Side-chain edits in a minibinder against a DUF4157 domain-containing protein

The target was a DUF4157 domain-containing protein from unclassified Chloroflexota, or possibly one domain of it: MRVIRYCGRERLPGGERIWRRLALRAGFAGTLCVFGYGVGGRPGGEQRKAERTGELGGIGLADYEPGLIRVWLPCACQAADLDPDQLAAEGSDPLSSFAHELGHHVQHRRRGAYWNEAVAERYGRLLLRELS

The starting design was a minibinder of 94 residues: MSALAEEVVAIIRDPSLSEDEKMAALGDLIDRMTDADLLEVLRAIMGDPEYPDDAEDQYRFHVRVFREQGASEEAARRNARGDVIAFLVEYLDQ

In silico complex, binder last:
């Protein structure tokens, strides 16, 4: 898996090694792009608001297409633009969000289609099992 | 390294073949591979001790998922070998 950081200061929670192990388990050889909040207009204002309140979690802060996973997360290069309460309220689990997107990859490899969110979530949960 | 593993590695590494052409050429070989052949291919392509262990974990993950979906042990293993080989083809093209 190739890892590309937008500003270079983006940090993968838990360390890059665990993210690479998940990708290898899923058989994902593509690219992971890592963004700070606000890059490309993501998260949108409504999504940031929901995350600030803690109601939705972080799952809407990633996407998948064949060969490419994108993840948006808090970044030191973006911290000055976010208030402390917003940073604290963004308690999403980025690793679980990444596993969900890898679930789309597993789905795609087996079925050719990859749009089923329930299937992707099921594969994501299986990918996270016995991770150590 | 077995003759079958050598042939699989040679196809995966062939820069004149597209990914689709590689997978087409590998089909019958995947059906005949043993787990030992797969491990030899993984070690030859990735070369990193960490990668052989992680790729074996990938194989076991796919076997488990196929078995949970009702595939026989034989079919699950064959399909999982195919998934790992497809990963290796994509790995070198990146």

The site on the target was rich in arginine. One helix supplied Arg21, Leu24 and Arg25 and led into a loop containing Gly27, Phe28 and Ala29. Other helical stretches supplied Arg109, Arg110 and Arg122 along with the hydrophobic Val106, Tyr123, Leu126 and Leu127, followed by Arg129 and Glu130 in a loop. The binder met this surface mainly through its fourth helix (including residues 54 to 69) and its fifth (including 83 to 90).

All structures and outcomes described here were computed, and none was measured. Each mutant was built on and compared with the reference, meaning the best design up to that point.

Asp54Trp, made in the starting design, was predicted to show far weaker binding than the reference. Early in the binder's fourth helix, Asp54 had formed a salt bridge with the target's Arg21 and rested against Leu24. The mutant could not be placed on the target with confidence. Tryptophan removed the charge that complemented the arginine and added a bulky ring, and either change may have been responsible.

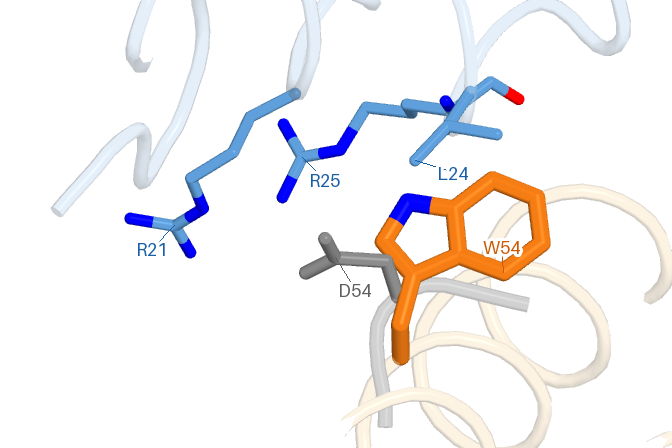
Asp54Trp is laid onto the earlier design's pose, with the old side chain in gray, the new one in orange and target residues Arg21, Leu24 and Arg25 in blue. The close-ups each come from a single predicted structure, whose polar contacts are dashed; the text goes by what most predictions agree on, which may be fewer bonds.

Versus the reference, Gln69Asp bound better in the prediction. At the other end of the same helix, Gln69 had made a hydrogen bond to the target's Tyr123. Aspartate kept that bond, lay against Arg110 and formed salt bridges with Arg110 and Arg122. Elsewhere, the binder's Phe61 reached the target's Val106, while its His62 lost a hydrogen bond and its Asp83 a salt bridge to Arg110. A carboxylate between the arginines apparently outweighed those losses, and this mutant became the reference.

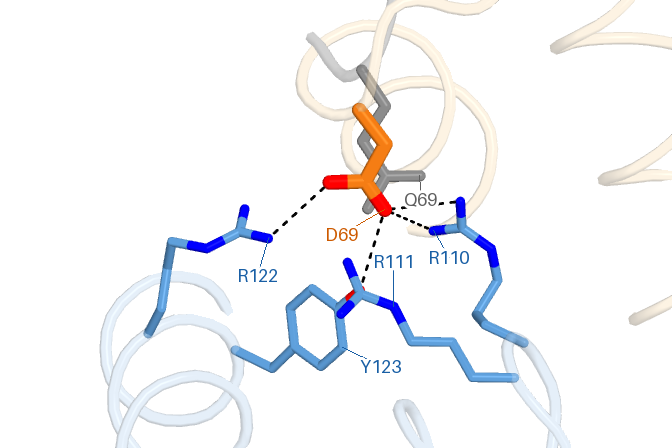
Gln69Asp is shown with target residues Arg110, Arg111, Arg122 and Tyr123.

The modelled complex between the target and the binder bearing Glu68Pro was likely far looser than with the reference. The binder's Glu68, paired with the target's Arg129 at the start, now bridged to Arg122 and touched Leu126. With proline, no reliable bound arrangement emerged. Proline has no backbone amide hydrogen and tends to kink a helix, so the damage probably went beyond the missing charge.

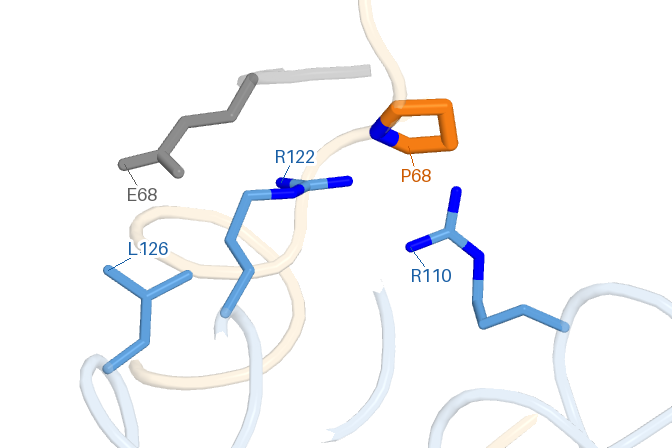
Glu68Pro is laid onto the earlier design's pose beside target residues Arg110, Arg122 and Leu126.

The predicted effect of Phe87Lys was that binding got much weaker. From the binder's fifth helix, Phe87 had lain across the target's Leu24, Gly27 and Ala29, and the mutant had no dependable placement. Small residues such as glycine and alanine leave a shallow surface that a flat ring can cover. A flexible, positive lysine presumably suited neither that patch nor the arginines around it.

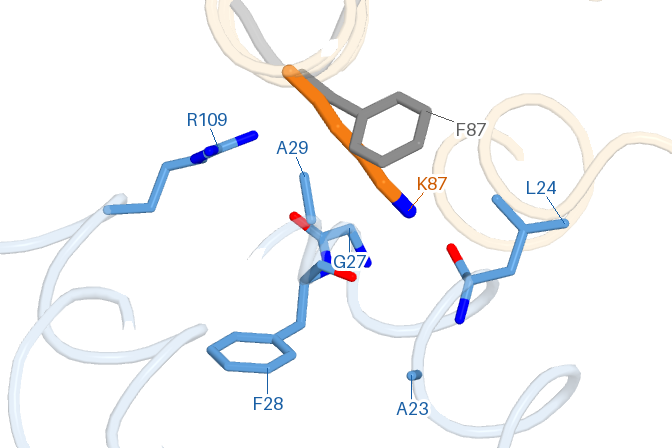
Phe87Lys is laid onto the earlier design's pose near target residues Leu24, Gly27, Phe28, Ala29 and Arg109.

The Glu68Asp mutant was expected to show binding on par with the reference. Aspartate kept the charge but, being one methylene shorter, only grazed the target's Arg122 and Leu126, which glutamate had engaged. Those contacts therefore seemed dispensable here, supporting the idea that proline had done its harm through the backbone. The edit was not carried forward.

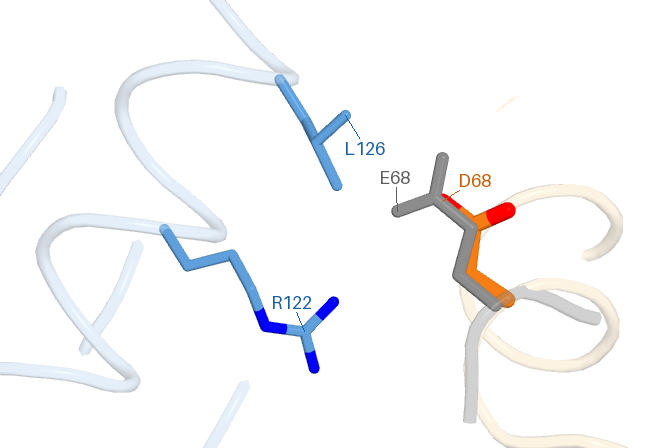
Glu68Asp is shown with target residues Arg122 and Leu126.

Compared with the reference, Phe66Tyr was computed to bind better. In the binder's fourth helix, the old and new rings both rested against the target's Arg110. Farther away, the binder's Tyr51 gained contact with Arg17, and its Asp83 lost a backbone hydrogen bond with Arg109. Tyrosine keeps an aromatic face for arginine while adding a hydroxyl that may suit polar surroundings, but the contacts did not clearly explain the gain. This mutant, which also carried Gln69Asp, became the reference.

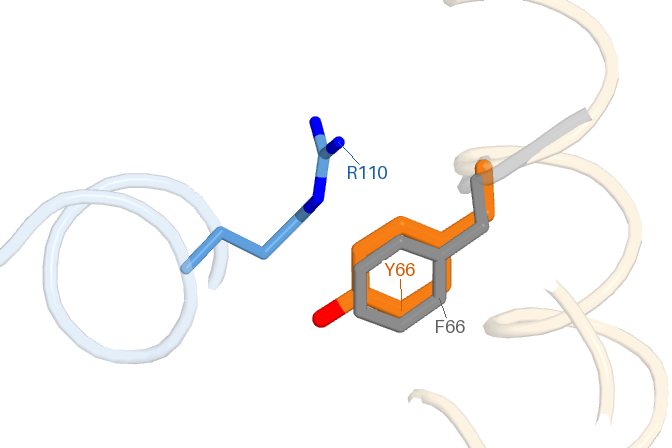
Phe66Tyr is shown beside the target's Arg110.

With Gln58Glu, the predicted complex was looser than with the reference. Gln58, in the binder's fourth helix, had made a hydrogen bond to the backbone of the target's Leu24 and fitted against Arg25 and Gly27. Glutamate retained only the Arg25 contact. Backbone carbonyls are often exposed where a helix ends, and glutamine's amide can donate a hydrogen bond to one, whereas a carboxylate of nearly the same shape cannot. That difference plausibly accounted for the loss.

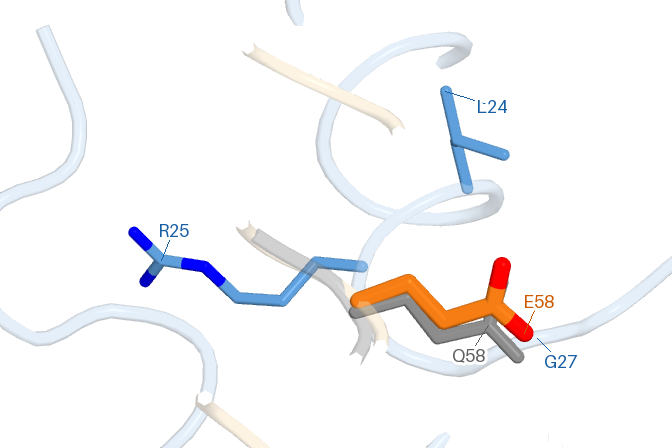
Gln58Glu is shown with target residues Leu24, Arg25 and Gly27.

The expected effect of Gln58Glu+Glu68Ile was much weaker binding. In the reference, the binder's Gln58 held the target's Leu24 backbone and its Glu68 leaned on Leu126, but the mutant yielded no trustworthy complex. Since Gln58Glu alone had cost less, isoleucine evidently added to the harm in this setting. Its branched side chain may have fitted the helix poorly, even with a leucine nearby.

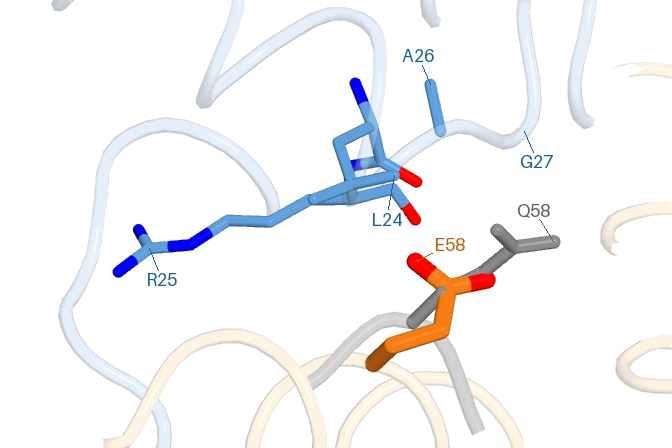
The Gln58Glu edit of Gln58Glu+Glu68Ile is shown with target residues Leu24, Arg25, Ala26 and Gly27.

The Gln58Glu+Glu68Asp mutant was predicted to show far weaker binding than the reference. The binder's Glu58 sat against the target's Leu24, Arg25 and Gly27 without the backbone hydrogen bond, and its Asp68 scarcely reached Arg122 and Leu126. A salt bridge gained between the binder's Arg64 and the target's Glu130 did not compensate. Glu68Asp had been neutral in an earlier reference, which suggested that an edit tolerated alone could become costly once another contact was weakened.

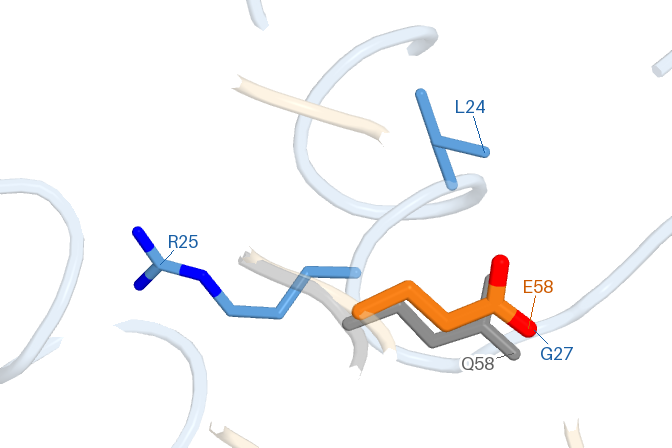
The Gln58Glu edit of Gln58Glu+Glu68Asp is shown with target residues Leu24, Arg25 and Gly27.

Versus the reference, Gln58Lys was modelled as binding far worse. Where glutamine had tucked against the target's Leu24 backbone, lysine left the binder without a convincing position. Lysine can donate hydrogen bonds, so that ability alone seemed insufficient. Its greater length and its positive charge next to the target's Arg25 were likely liabilities.

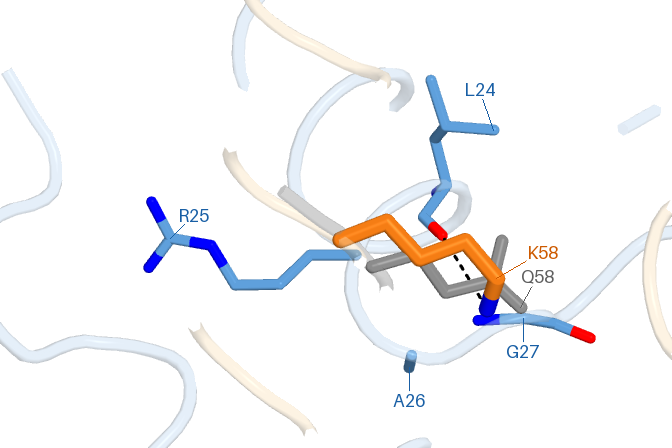
Gln58Lys is shown with target residues Leu24, Arg25, Ala26 and Gly27.

The complex with the binder bearing Phe61His+Asp69Tyr was computed to be far looser than with the reference. The binder's Phe61 had nestled among the target's Arg25, Val106, Leu126 and Leu127, while its Asp69 paired with Arg110 and Arg122 and bonded to Tyr123. The mutant's placement was uncertain. Histidine offered a smaller, more polar ring to a largely hydrophobic pocket, and tyrosine removed a well-placed charge, but their separate costs could not be told apart.

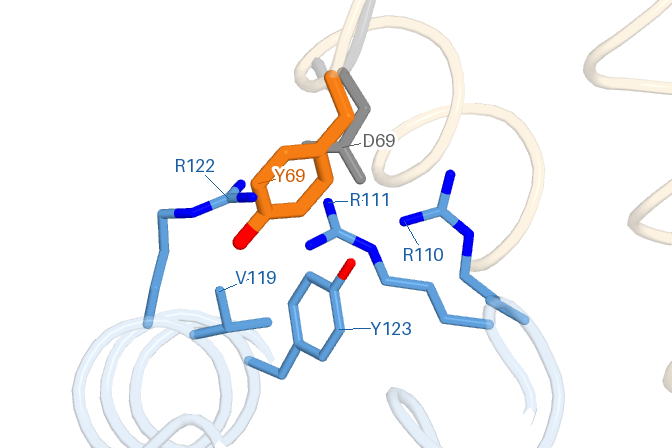
The Asp69Tyr edit is laid onto the earlier design's pose near target residues Arg110, Arg111, Val119, Arg122 and Tyr123.

The predicted effect of Asp35Leu+Phe61Trp was that binding got stronger. Position 35, in the binder's third helix, had no lasting contact with the target as either residue. Trp61 kept the contacts with the target's Arg25, Val106, Leu126 and Leu127 and added a hydrogen bond to the Leu126 backbone, something an indole NH can do and a phenyl ring cannot. That made tryptophan the more obvious explanation, although neither edit was tested alone and Leu35 could have acted through the binder's fold.

The surrounding contacts shifted as well. The binder's Arg64 gained a salt bridge with Glu130, its Val65 a contact with Leu126, and its Asp83 a backbone hydrogen bond with Arg109. Meanwhile its Asp57 stopped packing against Arg25, its Glu68 left Leu126, and its Asp69 lost the bond to Tyr123. Both edits were carried into the new reference.

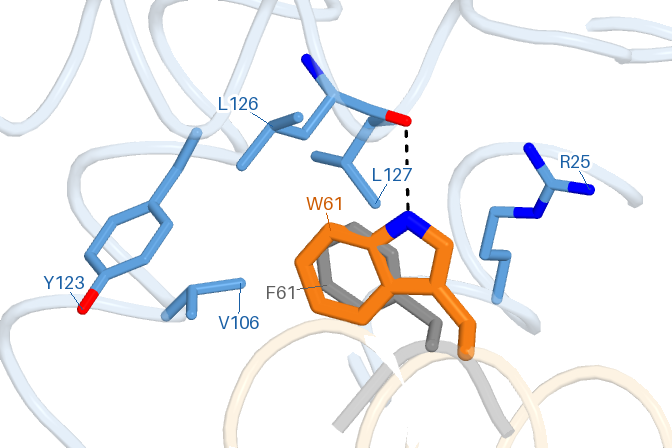
The Phe61Trp edit is shown with target residues Arg25, Val106, Tyr123, Leu126 and Leu127.

The Gln58Tyr mutant was expected to show far weaker binding than the reference. Glutamine had still been bonded to the target's Leu24 backbone, close against Arg25 and Gly27, and with tyrosine no reliable complex was found. A large, rigid ring probably could not fit there while bringing its hydroxyl to where the amide had been.

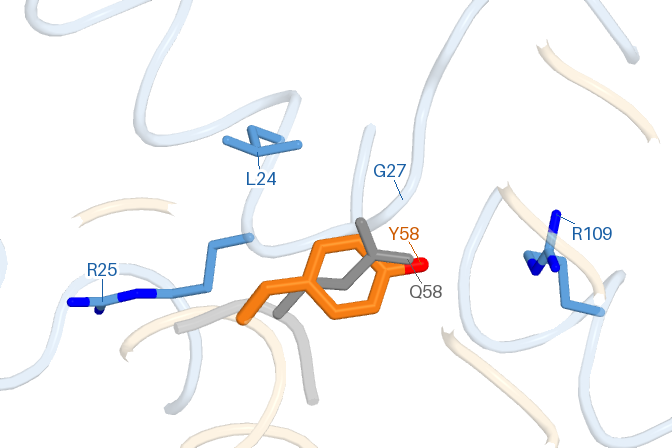
Gln58Tyr is shown with target residues Leu24, Arg25, Gly27 and Arg109.

Against the reference, Tyr51Glu+Gln58Ile bound worse in the prediction. Tyr51, in a binder loop, had touched and hydrogen-bonded to the target's Arg17, and glutamate made a salt bridge there instead. Ile58 contacted the target's Leu24 but gave up the backbone bond and the fit against Arg25 and Gly27. Among other shifts, the binder's Asp83 traded its backbone bond with Arg109 for a salt bridge with Arg110. Earlier mutants made position 58 the likelier source of the loss, though this pair did not isolate it.

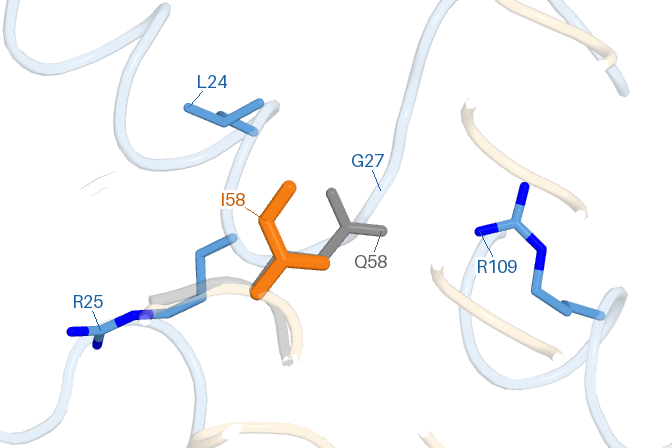
The Gln58Ile edit is shown with target residues Leu24, Arg25, Gly27 and Arg109.

The modelled complex carrying Tyr51Trp was likely about as tight as with the reference. Tryptophan lost tyrosine's hold on the target's Arg17 and merely brushed Leu24. The small consequence suggested that this loop contact contributed little, as is common for polar contacts that compete with water. Tyr51 was retained.

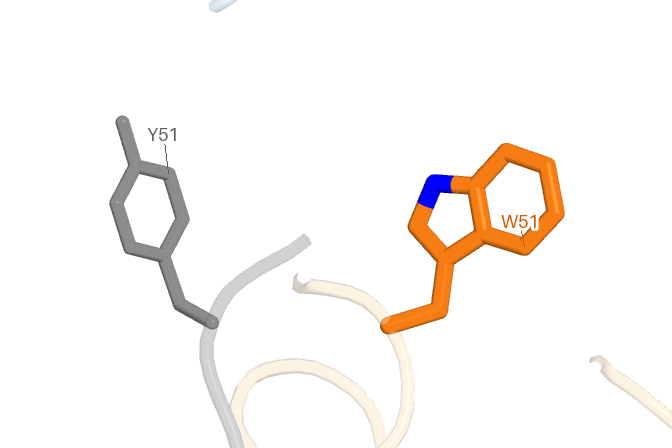
Tyr51Trp is shown with the old binder laid onto the new pose and no target residue near enough to draw.

The computed effect of Phe87Asp was that binding got much weaker. The binder's ring had covered the target's Leu24, Gly27, Phe28 and Ala29, and without it the binder could not be confidently positioned. Both a positive and a negative residue had now fared badly here. This patch appeared to need nonpolar coverage, however many arginines the wider site held.

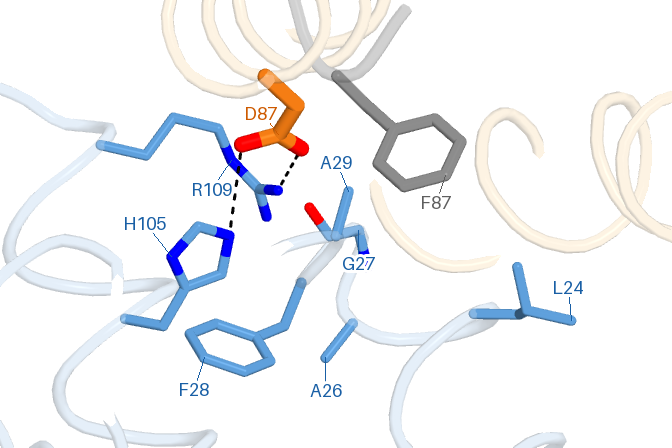
Phe87Asp is shown with target residues including Leu24, Gly27, Phe28, Ala29 and Arg109.

The His62Ile mutant was predicted to show weaker binding than the reference. His62, in the binder's fourth helix, had only skimmed the target's Arg25, Ala26 and Arg110, and isoleucine skimmed Arg25 alone. Elsewhere, the binder's Tyr51, Gln58 and Val65 lost packing against Arg17, Gly27 and Leu126, respectively, while its Asp54 and Gln58 settled against Leu24 and its Asp69 regained the bond to Tyr123. The direct contacts explained little, but the scattered changes hinted that the helix sat differently.

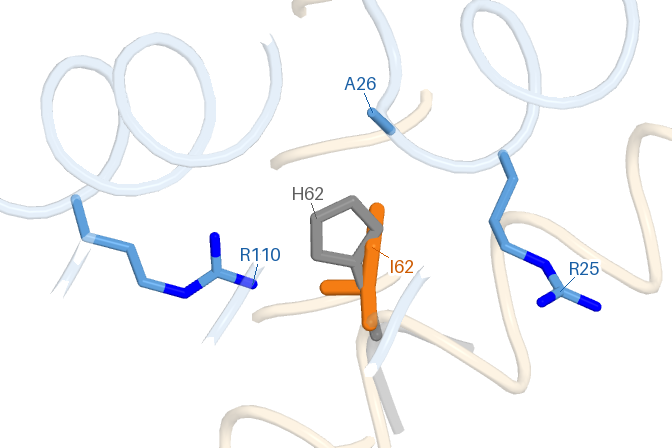
His62Ile is shown with target residues Arg25, Ala26 and Arg110.

Versus the reference, Tyr51Phe was expected to bind about equally well. Without its hydroxyl, the ring left the target's Arg17 for Leu24, and the binder's Glu50 formed a salt bridge with Arg17. The binder's Asp54 also shifted its packing from Arg21 to Leu24. This end of the interface seemed able to exchange partners at little cost, and the reference stayed as it was.

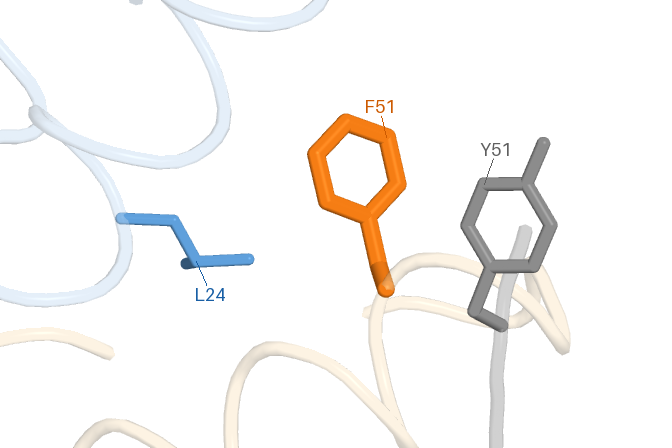
Tyr51Phe is shown beside the target's Leu24, with the old binder laid onto the new pose.

The complex with the binder bearing Tyr91Ser was predicted to be about as tight as with the reference. In the binder's fifth helix, both side chains made only glancing contact with the target's Ala29, and the loss of packing between the binder's Asp54 and the target's Arg21 had no evident cost. Unlike Phe87, this ring apparently did little for binding. The edit was not kept.

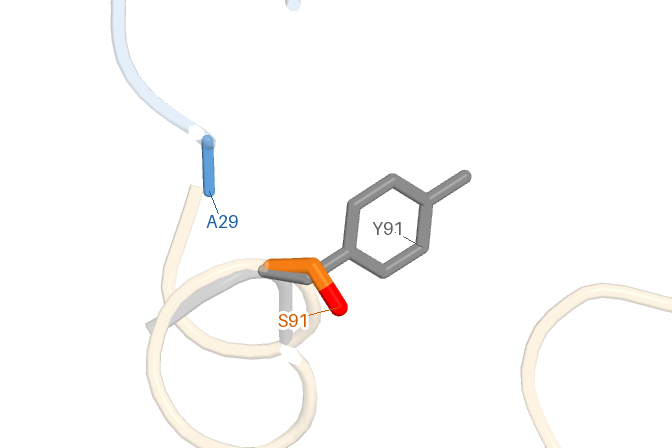
Tyr91Ser is shown beside the target's Ala29.

The best design overall carried Asp35Leu+Phe61Trp+Phe66Tyr+Gln69Asp. Its interface was modelled with confidence, and its predicted binding was far better than that of the starting design. Its sequence was: MSALAEEVVAIIRDPSLSEDEKMAALGDLIDRMTLADLLEVLRAIMGDPEYPDDAEDQYRWHVRVYREDGASEEAARRNARGDVIAFLVEYLDQ

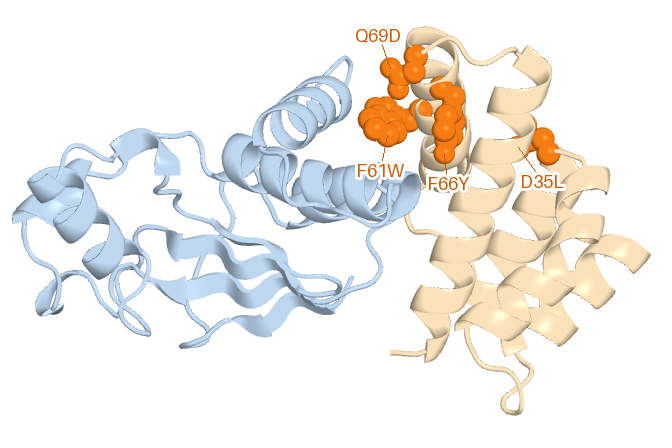
The whole final complex is shown with the target in pale blue, the binder in pale orange and the side chains that differ from the start as orange spheres.

Taken together, the predictions favored a binder with aromatic rings on the target's nonpolar patches and acids facing its arginines. The preferred rings were Phe87 over the target's Leu24 and the adjoining loop, Tyr66 against Arg110, and Trp61 among Val106, Leu126 and Leu127, although the tryptophan was only assessed together with Leu35. The best-supported acids were Asp54, facing the target's Arg21, and Asp69, between Arg110 and Arg122. The binder's Asp57 and Glu90 also formed salt bridges, with Arg25 and Arg109, but were never varied. At binder position 58 the predictions consistently favored glutamine, probably as a neutral amide of suitable length to bond to the target's Leu24 backbone.

The predictions disfavored either charge at binder positions 58 and 87, a bulky ring at 54 or 58, proline within the fourth helix, and isoleucine in place of His62. They left room for other aromatics at 51, for serine at 91 and, with Gln58 intact, for aspartate at 68. Even on so positive a surface, added negative charge was favored only where it met an arginine without displacing a backbone hydrogen bond from Gln58 or a well-seated ring.